# Side-chain substitutions at a minibinder interface with inosine-5'-monophosphate dehydrogenase

The target was inosine-5'-monophosphate dehydrogenase from Euryarchaeota.

Target sequence: MAREFGLEVRDVMTYPAITEDEDASVAKISKDMKMSEIGSLVITKEDKPVGIVTDRDIVIKVMMKGRNPGKLKVKEIMSSPLVTIEADTSLRGACKLLLEKGIRRLLVIEDGELVGIVSLRNIVTREPMHVRKYLF

Starting binder sequence: ERWLRIARKLYRRPKEATPEQVAEVLRALGEDAEEFLAKNAGKSPRQIANKVLQRFYLKFGKKGQEELAAR

The predicted pose of the binder on its target:
Amino acid sequence: MAREFGLEVRDVMTYPAITEDEDASVAKISKDMKMSEIGSLVITKEDKPVGIVTDRDIVIKVMMKGRNPGKLKVKEIMSSPLVTIEADTSLRGACKLLLEKGIRRLLVIEDGELVGIVSLRNIVTREPMHVRKYLF
Amino acid sequence: ERWLRIARKLYRRPKEATPEQVAEVLRALGEDAEEFLAKNAGKSPRQIANKVLQRFYLKFGKKGQEELAAR
């Protein structure tokens, strides 16, 4: 199926979304982030998305507070509720939603299923003009 | 080489993933394919493909992502 001209969320998102169970340790999540070189993961309960955790969350909620990542479960530091966006949404639409909601990441959905995560950083990497317009 | 072509198919067409394709990629990654498929019985082909691709990324990182996205 031919796509419309121009980039969509699916073209810049982190795909596939990396998921981990809510009972996984922060240490394991940190290792996943290192090994995949991806800075955010979707957290699941019984394979359903219930939160997002980022490398920033680990710095702020764990490291800066002197907590032990081996003894913390990711559900203790994850963010919810989740905001979703369709994979075929324009990059402009994604930027607008991120800024309107004051959030850094959106769950990308296609056919009712989680497929990825998108952030302003993803968009800046591929289409800096979109981000420049919204920041300046 | 064959398994990598299959991995690219899973990346591009996850809704068409078959257990045989999944197993071949998992075995190439050093994973227990039969255990994986049993644990994920009942999930959609896309869900299974995405979990396999996650295993791929955890092993190969950003270079792996570039390899799957390349034409």

All structures and effects on binding described here were computed by a predictive model, and none was measured in a laboratory.

## The binder's loops and helices around target Y15

The first step combined P14F, K15A and Q54I in the binder and was predicted to destabilize the complex severely. In the starting design, P14 grazed target Y15, K15 formed a salt bridge with target D111, and Q54 lay against target I18 while hydrogen bonding to the backbone of target T19. The variant could not be placed reliably on the target. Alanine and isoleucine cannot supply those polar interactions, but no single substitution could be blamed. The starting design remained the current lead.

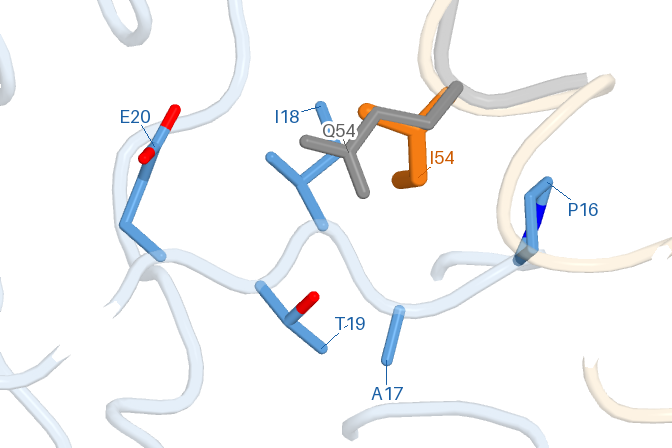
Q54I laid onto the earlier design's pose near target I18 and T19, with the old side chain in gray, the new one in orange and target residues in blue. Each close-up shows one of several predicted models, with close polar atoms joined by dashes; the text follows the consensus of the predictions, so the two can differ.

Q54Y, Y57F and L58F, all in helix 4, together gave a far poorer predicted binder. Binder Y57 had rested on target Y15 and P16 and hydrogen bonded to the Y15 backbone, while binder L58 had touched target D32. No dependable binding mode emerged. Loss of the Q54 amide, loss of the Y57 hydroxyl and crowding by new rings were all plausible causes.

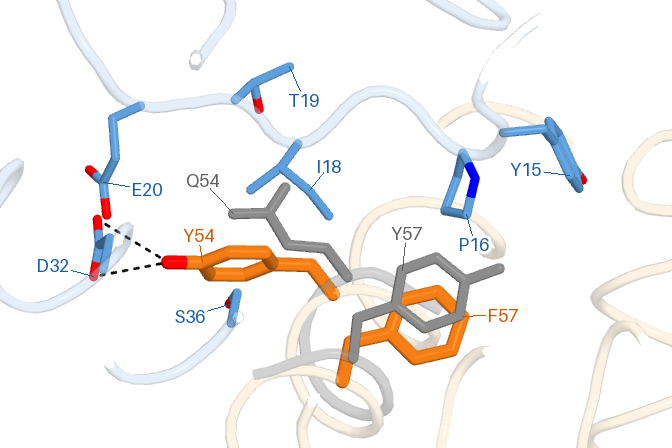
Q54Y and Y57F, with target Y15, P16, I18 and T19.

For K15N with K62Y, the predicted effect was negative. Binder N15 only brushed target D111, where lysine had made a salt bridge. In helix 5, K62 had packed against target E37 and held it through a backbone hydrogen bond; Y62 spread across target T14, E37 and I38 and bonded backbone to backbone with target S36. Binder R46 also lost its packing against target E110. The tyrosine's wider footprint apparently did not offset the losses.

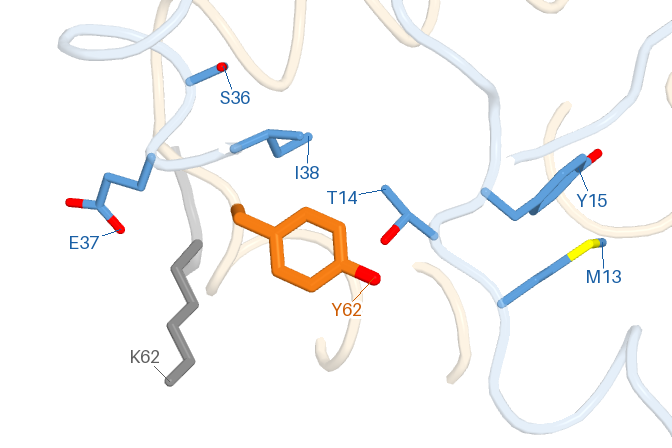
K62Y, with target T14, S36, E37 and I38.

P14L alone was expected to reduce affinity sharply. This loop proline made only glancing contact with target Y15, yet the leucine variant had no trustworthy pose. So small a contact did not explain the result. Because proline restricts the backbone, it may have maintained the loop shape that positioned binder Y11 against target Y15 and binder K15 beside target D111.

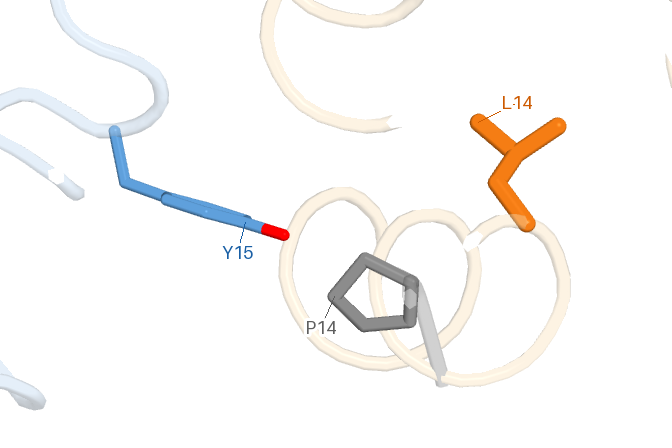
P14L laid onto the earlier design's pose, beside target Y15.

The next step, L10D in helix 1, was predicted to destabilize the complex greatly. L10 scarcely reached target Y15, and with aspartate the binder's placement became uncertain. A charge replacing a hydrophobic side chain may have disturbed the binder's own packing, and aspartate is also a poor helix former.

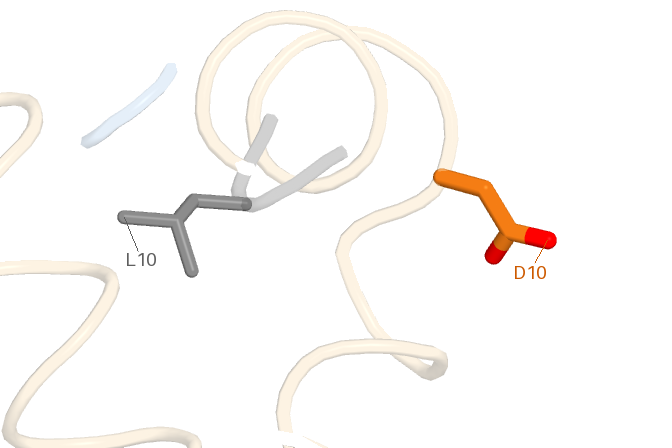
L10D laid onto the earlier design's pose, with no target residue near enough to be drawn.

Pairing P14A with S44Y produced a much poorer predicted binder. The loop residue S44 had hydrogen bonded to target E113, and no reliable complex was obtained after the substitutions. Tyrosine carries its hydroxyl much farther from the backbone than serine does, although removal of the proline might have sufficed, as the result for P14L suggested.

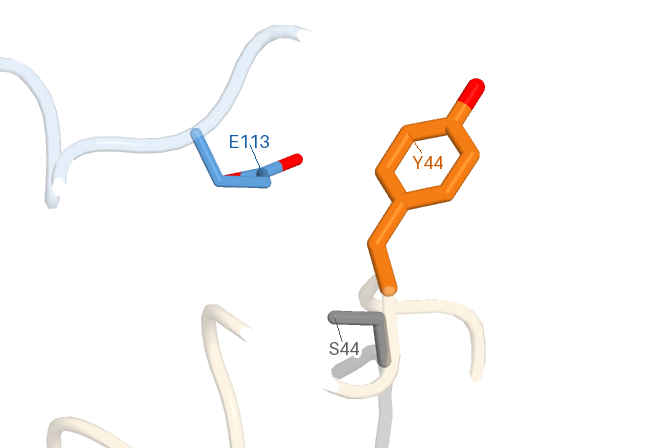
S44Y, with target E113.

## Helix 4 and the binder's periphery

L53M left predicted affinity essentially unchanged. Methionine sat on target P16 as leucine had, suggesting that this helix 4 site accepted either hydrophobic side chain. Elsewhere, binder Y57 gained contact with target I38 and binder R46 stopped packing against target E110. The substitution was not retained.

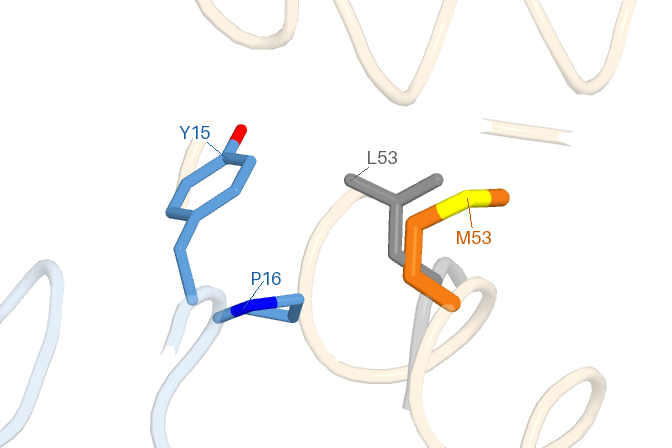
L53M, with target Y15 and P16.

The predicted effect of R2E with W3F was neutral. Neither helix 1 position engaged the target consistently before or after, which probably explained why even a charge reversal was tolerated. The starting design was still the current lead.

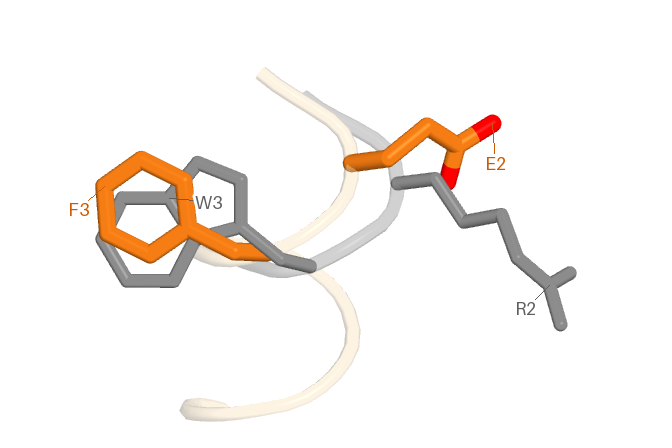
R2E and W3F, with no target residue close enough to appear.

E1P, E31I and K62R together were predicted to stabilize the complex. Binder loop positions 1 and 31 had no persistent target contact in either form. R62 kept the packing and backbone hydrogen bond with target E37 and added a salt bridge to it, an interaction that suits arginine's broad guanidinium group. This was the most visible explanation, although K62R was never tested alone. All three substitutions entered the current lead.

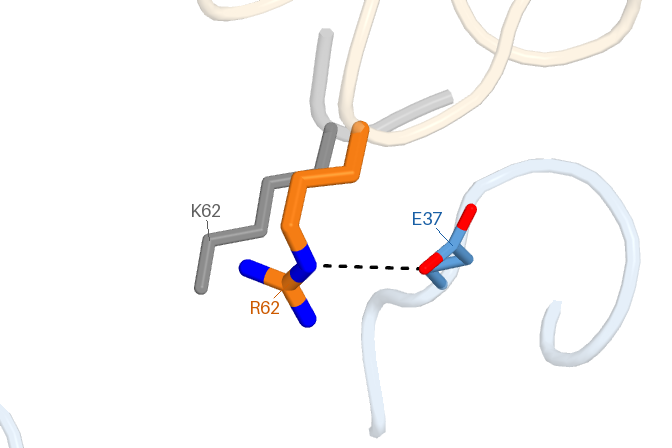
K62R, with target E37.

## Helix 4 between target P16 and the acidic patch

N50L was expected to enhance affinity and was carried forward. The asparagine in helix 4 had packed only against target P16, whereas leucine reached target Y15, P16 and V115. An aromatic ring, a proline and a valine present a largely nonpolar surface, which leucine can presumably cover without the cost of burying a polar amide.

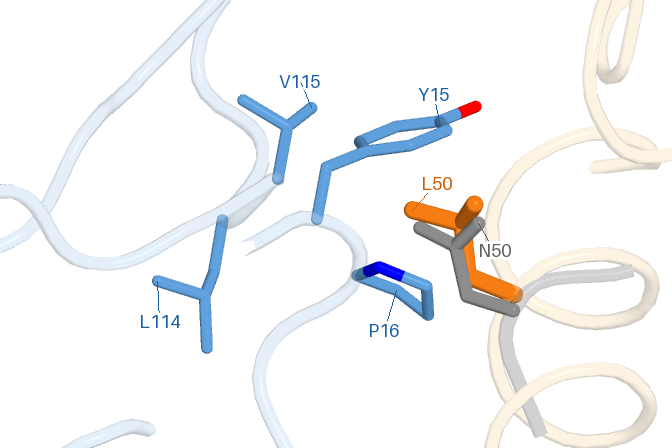
N50L, with target Y15, P16, L114 and V115.

Against this new lead, R46K with G61L made a poorer predicted binder. R46 had formed salt bridges with target E110, D111 and E113, hydrogen bonded to the E110 backbone, and packed along target E110, E113 and V115. Lysine retained only the bridges to E110 and D111. Binder G61 had lightly touched target M35, S36 and E37, while L61 pressed against target S36, M129 and Y134.

The binder also moved, bringing its R8 onto target L135 and F136. Binder Y11 and Y57 lost their hydrogen bonds with target Y15, and binder L50 left target P16. Either the thinner network at position 46 or the added bulk at position 61 could have driven this shift, and neither substitution was kept.

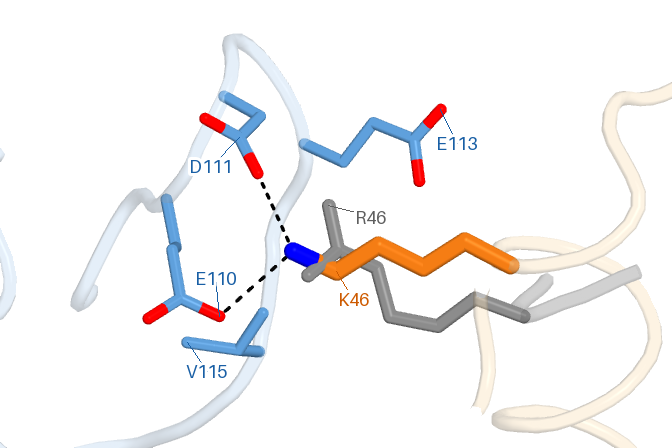
R46K, with target E110, D111, E113 and V115.

The predicted effect of V52A with R55E was positive, and both joined the current lead. Neither helix 4 position had a lasting contact with the target, before or after, so the contacts offered no explanation. Alanine favors helices more than valine does, which may have helped, but its contribution could not be separated from that of the charge reversal.

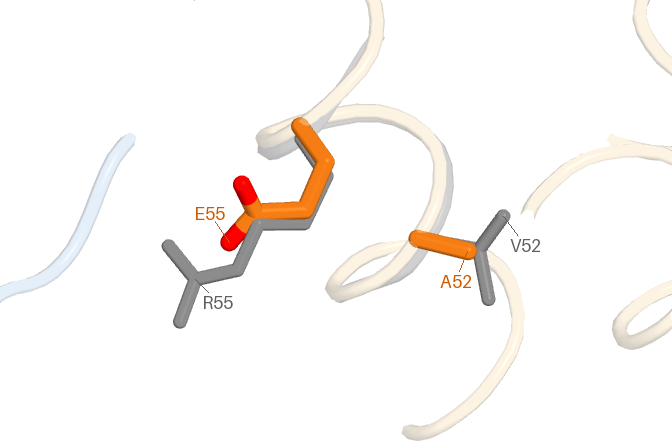
V52A and R55E, with no target residue within drawing range.

## The target-facing side of helix 4

Introducing K51H and L53D was predicted to destabilize the complex strongly. In the current lead, K51 hydrogen bonded to target T19 and L53 just reached target P16; the variant had no credible docked arrangement. Aspartate probably suited poorly a site that had accepted leucine and methionine, although the shorter reach of histidine may also have mattered.

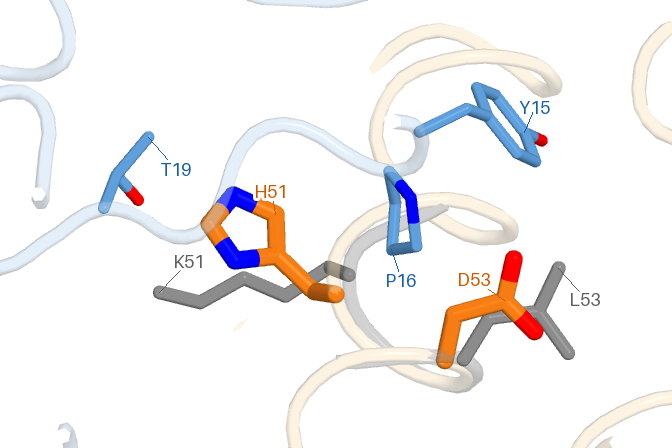
L53D and K51H, with target Y15, P16 and T19.

Q47E was expected to reduce affinity. Both side chains lay against target E113, but glutamate placed a negative charge beside that carboxylate. The pose shifted, and binder Q65 lost its hydrogen bond to the backbone of target S36. Since glutamine and glutamate are nearly the same size, repulsion was the likely cause.

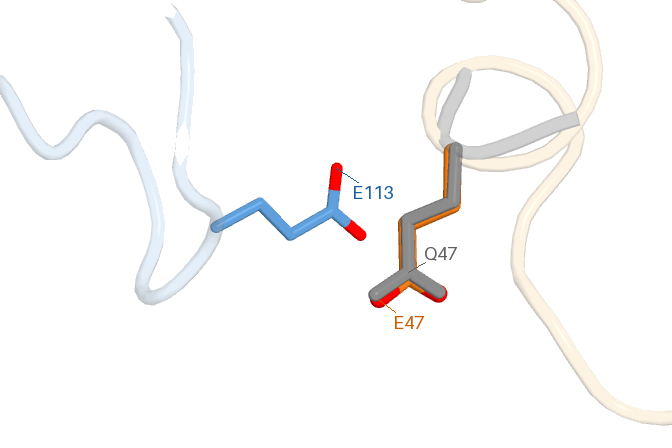
Q47E, with target E113.

With L50E, the design became a far poorer predicted binder. Glutamate still touched target Y15 and hydrogen bonded to it, but gave up leucine's packing against target P16 and V115. As the binder shifted, its Y11 and Y57 lost their hydrogen bonds with target Y15, Y57 ceased to pack there, and its R8 met target L135 and F136. The new contacts apparently could not compensate for a carboxylate on a nonpolar surface.

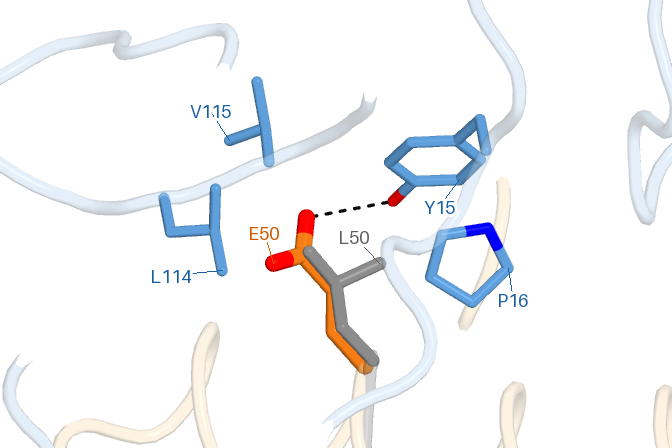
L50E, with target Y15, P16, L114 and V115.

L50R had a negative predicted effect. Arginine hydrogen bonded to the backbone of target A17 but reproduced none of leucine's packing. In the altered pose, binder Y57 lost its hold on target Y15 and binder R46 no longer packed against target E113. Leucine thus outperformed asparagine and charges of either sign, consistent with a hydrophobic preference at this position.

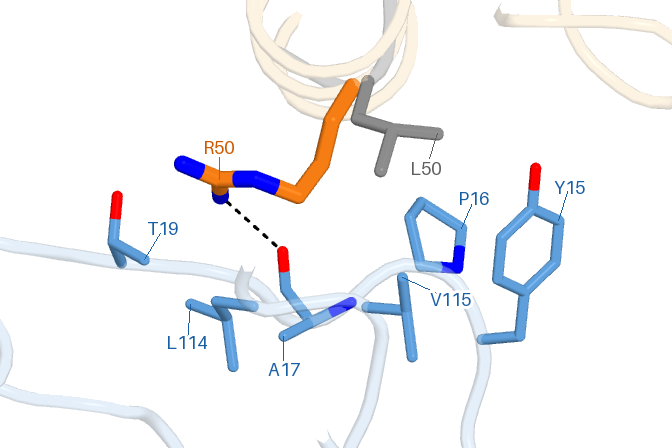
L50R, with target Y15, P16, A17 and V115.

## The interface as a whole

The best design overall was the lead established by V52A and R55E, which also carried E1P, E31I, N50L and K62R. It was a far better predicted binder than the starting design, and its interface was modelled with confidence.

Final binder sequence: PRWLRIARKLYRRPKEATPEQVAEVLRALGIDAEEFLAKNAGKSPRQIALKALQEFYLKFGRKGQEELAAR

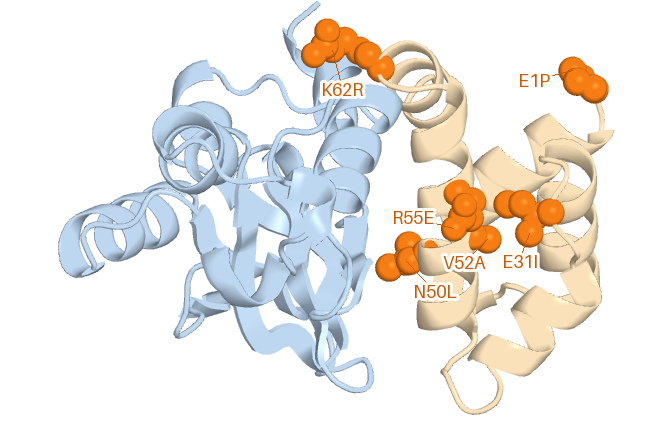
The whole final complex, with the target in pale blue, the binder in pale orange and side chains that differ from the start as orange spheres.

The predictions favored an interface carried by helix 4, with a hydrophobic center and polar flanks. At the center, leucine at binder position 50 covered target Y15, P16 and V115; this was the only gain traced to a single substitution. Binder Y11 and Y57 combined aromatic packing with hydrogen bonds at target Y15, and Y57 extended over target P16, I18 and I38. Nearby, binder K51 and Q54 supplied hydrogen bonds to target T19.

Opposite the target's acidic residues, the predictions favored basic or neutral polar side chains. Arginine at binder position 46 engaged target E110, D111 and E113, supported by binder K15, S44 and Q47. Binder K43 paired with target D47, and binder R62 with target E37. Most of these preferences rested on modelled contacts or combined substitutions and were therefore less certain.

The predictions argued against a charge at binder position 50, an acid at position 47 and, more tentatively, an acid at position 53. They also favored keeping binder L10 and P14, which hardly touched the target but may have held the contacting residues in place.